The target is a toxin of the RelE/StbE addiction module family, with this sequence: MLKIKQTSQFKKDLKAAIRQNCDLNILEQVIDKLAKQEPLDKKHRDHALTGKLKKYRECHITSDWLLMYQVKEDVLVLSLARLGSHAKLLGM

The binder is a nanobody, and it starts out like this: QVQLQESGGGLVQPGGSLRLSCAASGFTFSTNSMNWVRQAPGEGREWVSSISWKGAVTYYADSVKGRFTIARDNVKNTLYLLMDSLKSDDTAVYYCARSSLFLTEGPEEFDSWGQGTQVTVSS

Predicted structure:
């Protein structure tokens, strides 16, 4: 099971997501599977990012909510990087 | 107003069991991660266990793994610590603490603390 780390930006994103009624139950289930290195259900559309973000992966919590994360296998860490809508994460 | 009230402590023999409870009010329990921390006489506070919002992720200090179980009831707004196979080294005041983060990385990230309940393990 990977150790879960949260970036400073993820912590800020999370507070906003709670206020905007992001589904925390689904988010937790996704984080649990990722920390166990289990495959996500196809509905989460988990995929690698490209370009400057190529070390990150992205998955859908729901249609409006995306989780950006990194698995650091050499240190056994799941790093939660961003949480937000497409517009928010693309407008970075 | 945020309130965290621990209960269920007491005197127990080595090898015995206790169940601690922490009743929560004044905040949305189901969007807060919960934690147990203990403080032995003359020592600093030691993190014991953490549980995520819905309970899917639990962490334990190495000193308690396999003996303690953290749980939560989000309907009753209550956090639990089931302590089995108690040792004298488990003697401490046990505090519950909450955080708005998914999980905490240290006590500086806790938003509120309870008053504590004494657990004493003695022959």
């Amino acid at each position: 099971m990977l150790k879960i780390k949260q970036t400073s930006q993820f912590k800020k994103d999370l507070k906003a997501a709670i206020r905007q009624n992001c589904d925390l139950n689904i988010l937790e289930q996704v984080i649990d599977k990722l920390a166990k290195q289990e495959p996500l259900d196809k509905k989460h559309r988990d995929h690698a990012l490209t370009g400057k973000l190529k070390k990150y992966r992205e998955c859908h919590i729901t249609s409006d909510w995306l989780l950006m994360y990194q698995v650091k296998e050499d240190v056994l860490v799941l790093s939660l990087a961003r949480l937000g809508s497409h517009a928010k994460l693309l407008g970075m | 107003q945020v309130q965290l009230q621990e209960s269920g402590g007491g005197l127990v023999q080595p090898g015995g069991s206790l169940r601690l409870s922490c009743a929560a009010s004044g905040f949305t329990f189901s969007t807060n991660s919960m934690n147990w921390v203990r403080q032995a006489p003359g020592e600093g506070r030691e993190w014991v266990s953490s549980i995520s919002w819905k309970g899917a992720v639990t962490y334990y200090a190495d000193s308690v793994k396999g003996r303690f179980t953290i749980a939560r009831d989000n309907v009753k707004n209550t956090l639990y610590l089931l302590m089995d196979s108690l040792k004298s080294d488990d003697t401490a005041v046990y505090y519950c603490a909450r955080s708005s983060l998914f999980l905490t990385e240290g006590p500086e990230e806790f938003d509120s603390w309870g008053q504590g309940t004494q657990v004493t393990v003695s022959s």

Residues are numbered sequentially along each chain, without an antibody scheme. Every structure and binding effect we discuss is computed, and none has been measured.

The site combines a helical surface of the target, including Leu14, Leu24, Glu28 and Ile31, with a strand carrying Lys3, Ile4 and Gln6. The nanobody's CDR2 gathers hydrogen bonds around Glu28, CDR3 reaches both the strand and the helices, and CDR1 touches Leu24. We compare each mutant with the parent sequence, meaning the best design up to that point.

## Lys54 to Gly

We begin in CDR2 with Lys54 to Gly, and predicted affinity is essentially unchanged. The lysine lies against target Asn25 and Glu28, and its backbone hydrogen-bonds to Glu28. Glycine keeps only that bond, while the neighbouring binder Trp53 loses its own bond to Glu28. The lysine side chain seems dispensable, but with nothing gained, the parent sequence stays.

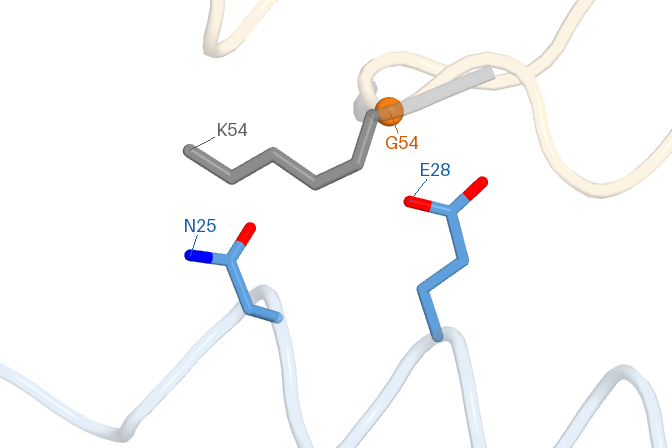
Lys54 to Gly, with the old side chain gray, the new one orange, and target Asn25 and Glu28 blue. Dashes in these pictures mark polar contacts in a single prediction; only those that persist from model to model count as bonds in the text.

## Thr31 to Leu, Glu109 to Tyr

This mutant pairs Thr31 to Leu in CDR1 with Glu109 to Tyr in CDR3, and it comes out far behind in the prediction. In the parent, Thr31 touches target Leu24 and Glu109 forms a salt bridge with target Lys11. The mutant cannot be placed reliably on the target. Crowding at 31 or the missing charge at 109 could be responsible, and we cannot separate them.

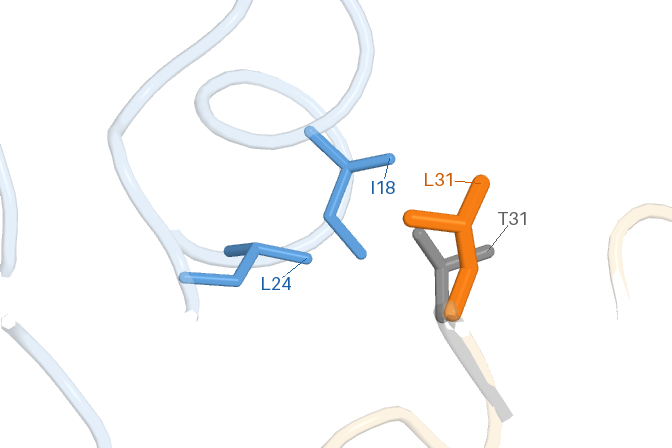
Thr31 to Leu, overlaid on the parent's pose, near target Ile18 and Leu24.

## Gly55 to Arg

With Gly55 to Arg in CDR2, predicted affinity decreases sharply. The glycine backbone hydrogen-bonds to target Glu28, whereas the mutant has no dependable binding geometry. Arginine would complement the glutamate's charge, but this turn may have no room for a side chain.

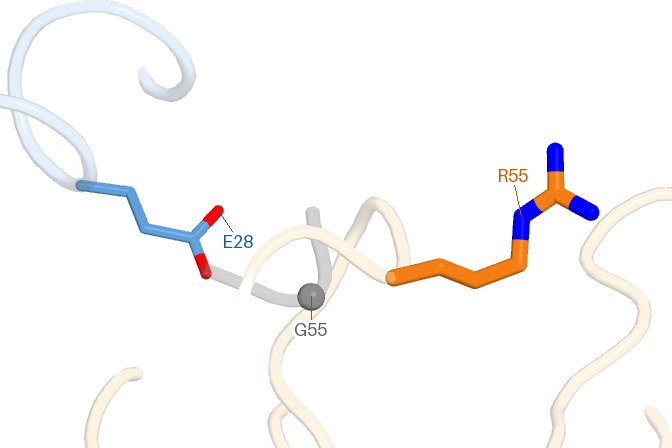
Gly55 to Arg beside target Glu28.

## Ala56 to Tyr, Phe102 to Ser

Next come Ala56 to Tyr in CDR2 and Phe102 to Ser in CDR3, and together they fall behind in the prediction. Ala56 normally nestles against target Glu28 and Asp32, and Phe102 against Glu28 and Ile31. The mutant's placement is uncertain. One substitution adds bulk and the other removes hydrophobic surface, so either might hurt.

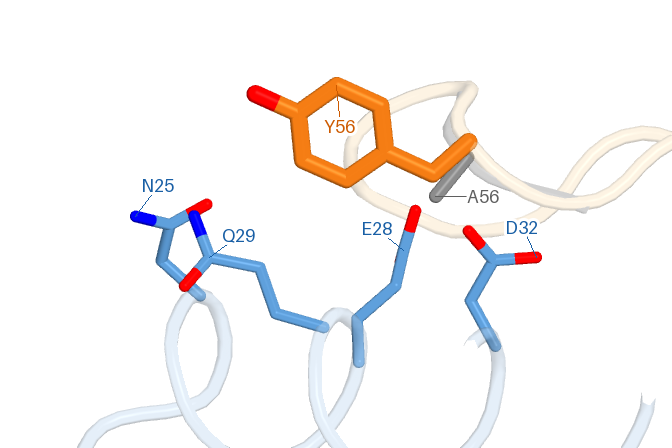
Ala56 to Tyr, overlaid on the parent's pose, near target Asn25, Glu28, Gln29 and Asp32.

## Phe102 to Ile

Phe102 to Ile comes out about level in the prediction. Isoleucine gives up the ring's contacts with target Glu28 and Ile31 and finds no lasting partner, and the nanobody shifts. Binder Thr31 leaves target Leu24, and binder Trp53 leaves Leu14 and Leu27. Meanwhile, binder Tyr59 settles against target Met1 and Ile4 and hydrogen-bonds to Asp32. The gains apparently offset the losses, and the parent keeps Phe102.

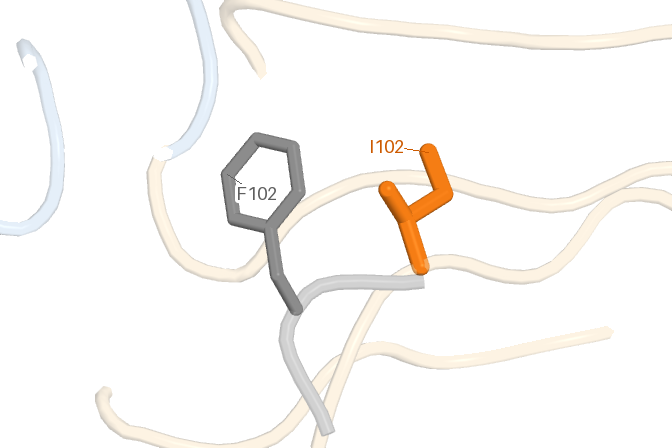
Phe102 to Ile, with the parent overlaid on the new pose and no target residue near enough to draw.

## Gly55 to Asn

Gly55 to Asn brings a large decrease in predicted affinity. Where glycine bonds to target Glu28, we now have no trustworthy complex to inspect. Asparagine is neutral and much smaller than arginine, which suggests that the turn depends on glycine's tiny size or backbone freedom.

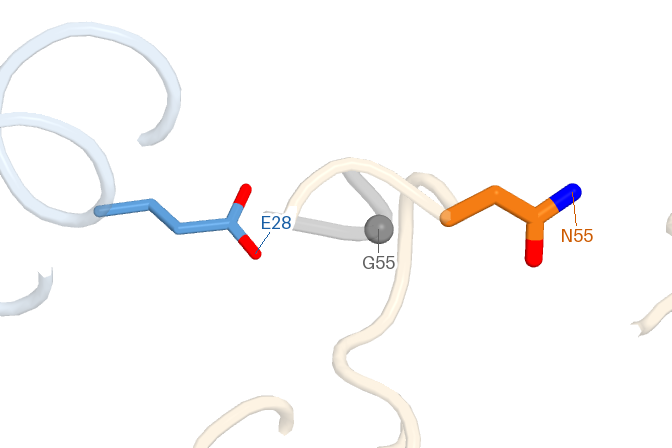
Gly55 to Asn beside target Glu28.

## Thr31 to Phe

Changing Thr31 to Phe puts the mutant far behind in the prediction. Threonine's partner, target Leu24, is hydrophobic, yet the more hydrophobic ring yields no convincing fit. Space is probably limited here, which would also agree with the double mutant containing Leu31.

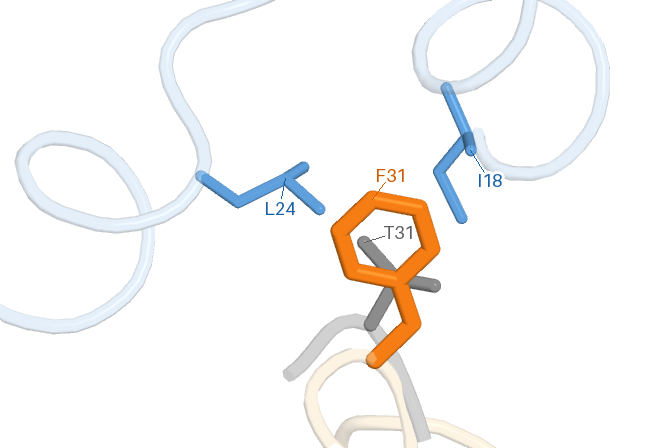
Thr31 to Phe near target Ile18 and Leu24.

## Ala56 to Lys

For Ala56 to Lys, predicted affinity decreases. Alanine sits against two target acids, Glu28 and Asp32, so a positive charge sounds attractive. But the mutant finds no well-defined position, and a likely reading is that a long side chain disrupts the backbone's close approach to Glu28.

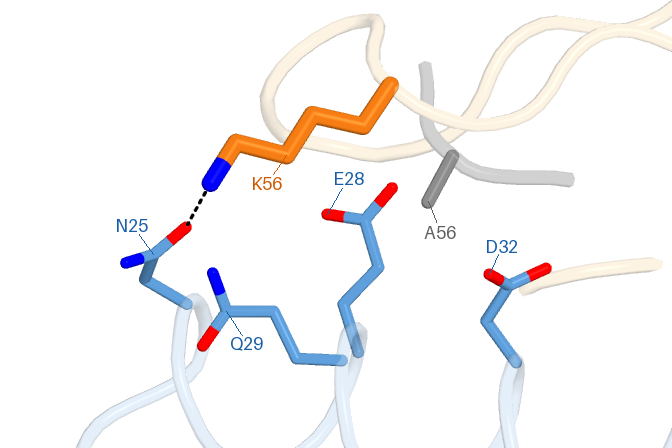
Ala56 to Lys near target Asn25, Glu28, Gln29 and Asp32.

## Trp53 to Val

Trp53 to Val, also in CDR2, comes out behind in the prediction. Tryptophan covers target Leu14, Leu24 and Leu27 while its backbone bonds to Glu28. We have no reliable contacts for valine, but it is presumably too short to span that leucine patch.

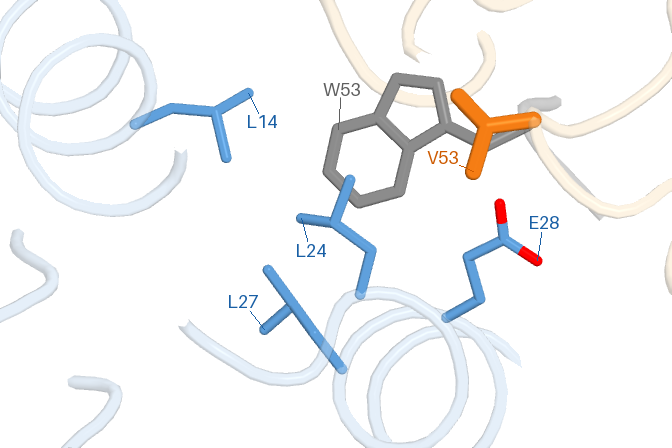
Trp53 to Val with target Leu14, Leu24, Leu27 and Glu28.

## Phe102 to Lys

Now take Phe102 to Lys: predicted affinity decreases steeply. The ring rests on target Glu28 and Ile31, and with lysine no clear binding mode emerges. Since isoleucine is tolerated, the trouble may be the cost of putting a charge in partly hydrophobic surroundings.

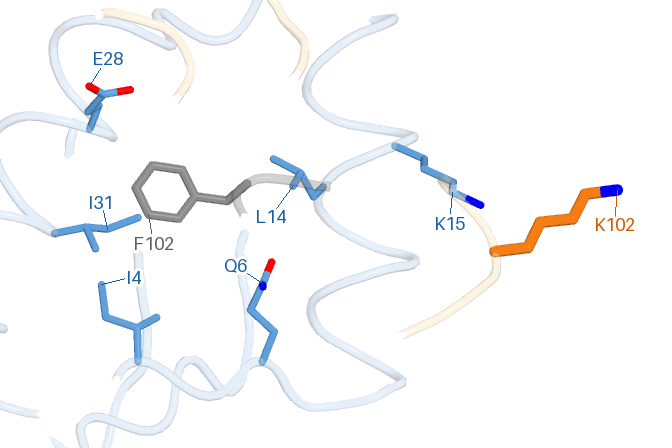
Phe102 to Lys, overlaid on the parent's pose, with target residues including Ile4, Glu28 and Ile31.

## Trp53 to Tyr

The Trp53 to Tyr mutant lands behind the parent in the prediction. Tyrosine is aromatic, but tryptophan's fit on the three target leucines gives way to an uncertain arrangement. A ring alone appears insufficient, perhaps because the hydroxyl suits this greasy patch poorly.

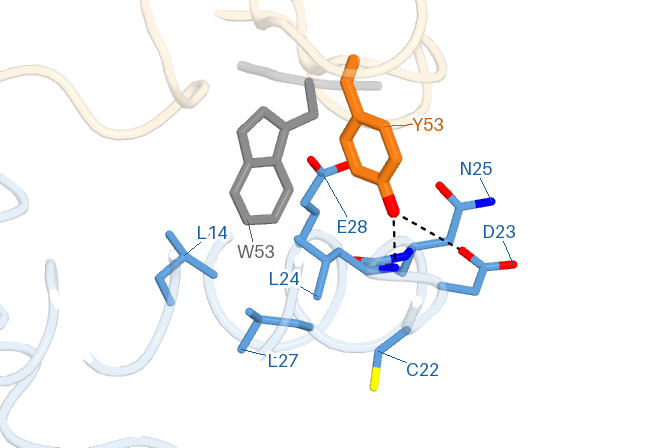
Trp53 to Tyr with target residues including Leu14, Leu24, Leu27 and Glu28.

## Leu103 to Ile

With Leu103 to Ile in CDR3, predicted affinity increases greatly. Leucine offers only a backbone hydrogen bond to target Gln6. Isoleucine keeps it and also presses against target Ile4. Elsewhere in the loop, Phe102 reaches that same Ile4, Glu105 gains a salt bridge to target Lys3, and Glu109 adds packing against target Lys11.

Isoleucine branches next to the backbone and favors extended conformations, so it may help align CDR3 with the target strand. This mutant becomes the parent sequence.

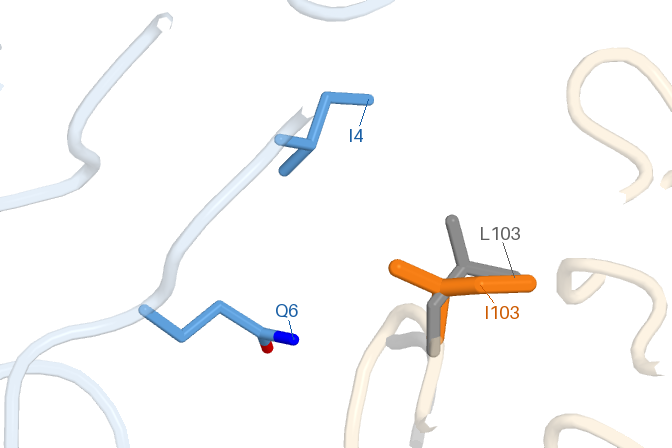
Leu103 to Ile beside target Ile4 and Gln6.

## Lys54 to Asp

On the new parent, Lys54 to Asp comes out far behind in the prediction. Lysine lies along target Asn25 and Glu28, but the aspartate mutant cannot be positioned with confidence. Recall that glycine was tolerated here. That points to repulsion from Glu28, more than loss of the lysine, as the likely cause.

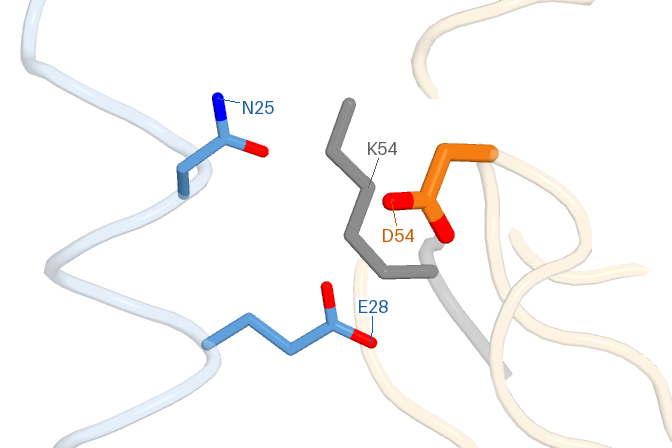
Lys54 to Asp near target Asn25 and Glu28.

## Phe102 to Tyr

Phe102 to Tyr adds one hydroxyl, and predicted affinity decreases. Tyrosine retains the parent's contacts with target Ile4, Gln6, Glu28 and Ile31, and even adds a hydrogen bond to Glu28. However, binder Trp53 and Gly55 lose their backbone bonds to that glutamate, and binder Glu109 loses its packing against target Lys11. The hydroxyl seems to compete with CDR2 for Glu28, and phenylalanine stays.

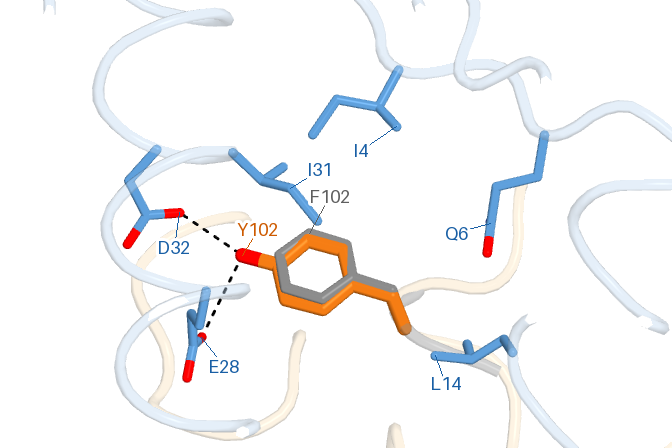
Phe102 to Tyr with target residues including Ile4, Gln6, Glu28 and Ile31.

## Ala56 to Ser

Ala56 to Ser also adds one hydroxyl, and it comes out ahead in the prediction. Serine preserves alanine's backbone bond to target Glu28 and its fit against Glu28 and Asp32, then adds a side-chain hydrogen bond to Glu28. It appears small enough to join the network without displacing anything. The parent sequence now carries Ser56 and Ile103.

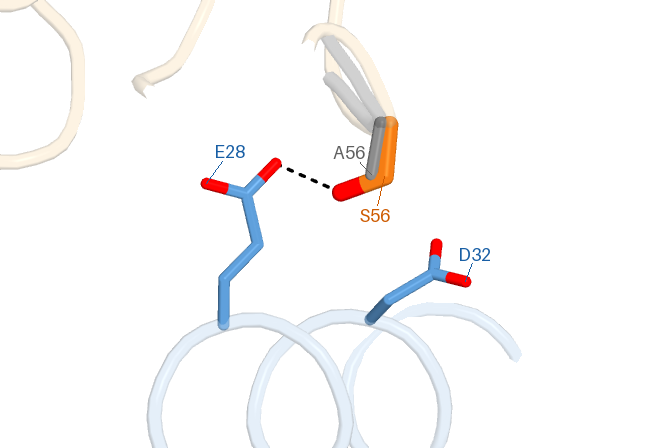
Ala56 to Ser beside target Glu28 and Asp32.

## Trp53 to Phe, Gly106 to Asp

When Trp53 to Phe in CDR2 is combined with Gly106 to Asp in CDR3, predicted affinity increases. Phenylalanine keeps target Leu14, Leu24 and the backbone bond to Glu28, trading packing against Leu27 and Glu28 for Ile18. Binder Thr31 also picks up Ile18, and binder Val57 meets target Asp32.

Position 106 has no persistent target contact before or after. A better hydrophobic fit at 53 is plausible, but Asp106 could act indirectly, so neither gets sole credit. Both enter the parent sequence.

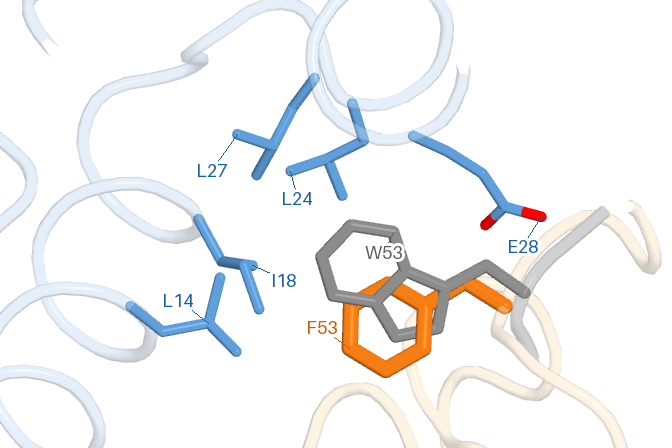
Trp53 to Phe with target Leu14, Ile18, Leu24, Leu27 and Glu28.

## Gly55 to Val

Gly55 to Val leaves the mutant far behind in the prediction. Glycine's backbone bonds to target Glu28, and with valine no credible complex appears. Charged, polar and hydrophobic replacements have now fared alike, which argues that the turn needs glycine itself.

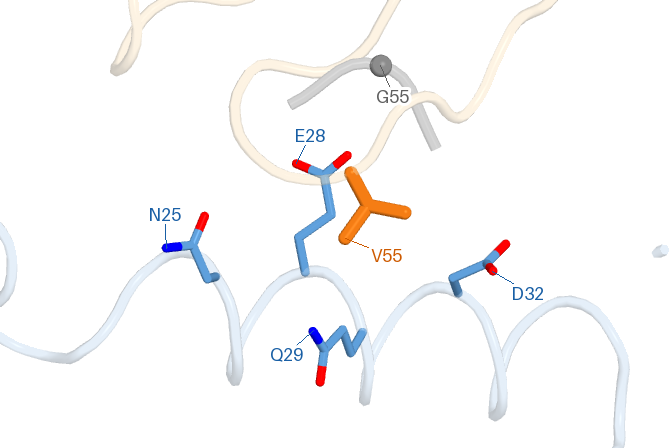
Gly55 to Val, overlaid on the parent's pose, near target Asn25, Glu28, Gln29 and Asp32.

## Glu105 to Arg

Glu105 to Arg reverses a charge in CDR3, and predicted affinity decreases by a wide margin. The glutamate lies against target Lys3 and forms a salt bridge with it. The mutant's contacts are uncertain, but arginine would be expected to turn that attraction into repulsion. Glu105 stays.

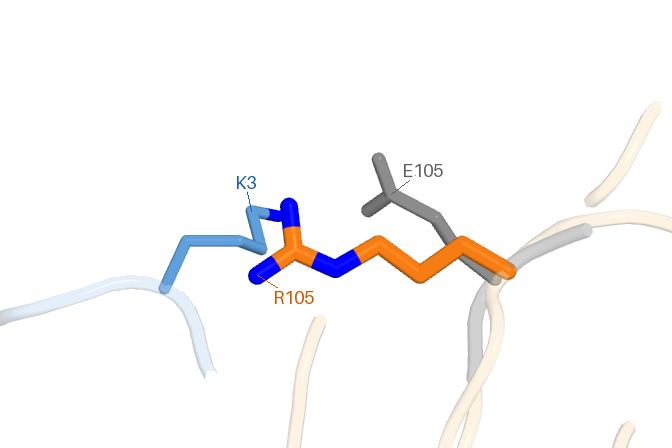
Glu105 to Arg, overlaid on the parent's pose, beside target Lys3.

## What this target wants

The best design of the series carries Trp53 to Phe, Ala56 to Ser, Leu103 to Ile and Gly106 to Asp. It comes out far ahead of the start in the prediction, with a confidently modelled interface.

Here is its sequence: QVQLQESGGGLVQPGGSLRLSCAASGFTFSTNSMNWVRQAPGEGREWVSSISFKGSVTYYADSVKGRFTIARDNVKNTLYLLMDSLKSDDTAVYYCARSSLFITEDPEEFDSWGQGTQVTVSS

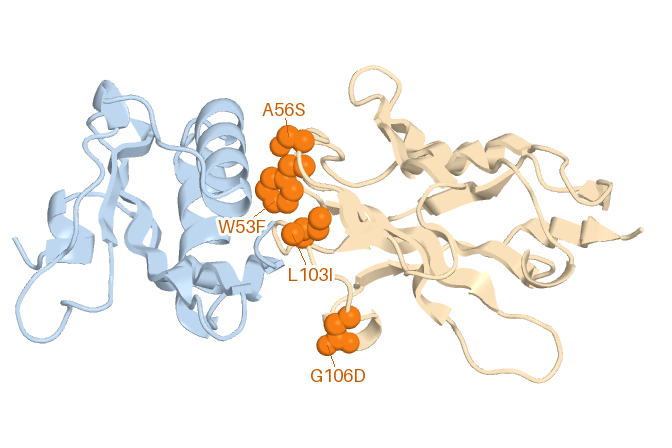
The final complex, with the target pale blue, the binder pale orange, and side chains that differ from the start as orange spheres.

The predictions favor a compact CDR2 that surrounds target Glu28 with hydrogen bonds, from the hydroxyls of Ser52 and Ser56 and the backbone of residues 53 to 56. That means glycine at 55, a small residue at 56 and no aspartate at 54. Beside this network, they favor hydrophobic rings without a hydroxyl: phenylalanine or tryptophan at binder position 53, over target Leu14 and Leu24, and phenylalanine at 102, against target Ile4 and Ile31. Isoleucine at 102 is tolerated in the starting design, with a shifted pose.

Along the target strand, they favor the branched binder Ile103 against Ile4 and Gln6, with the acidic binder Glu105 facing Lys3. Binder Glu109 pairs similarly with target Lys11, though it is never changed alone. What the predictions disfavor is bulk at binder positions 31, 55 and 56, lysine at 102, like charges facing each other, and a new hydrogen bond that costs the ones already holding Glu28.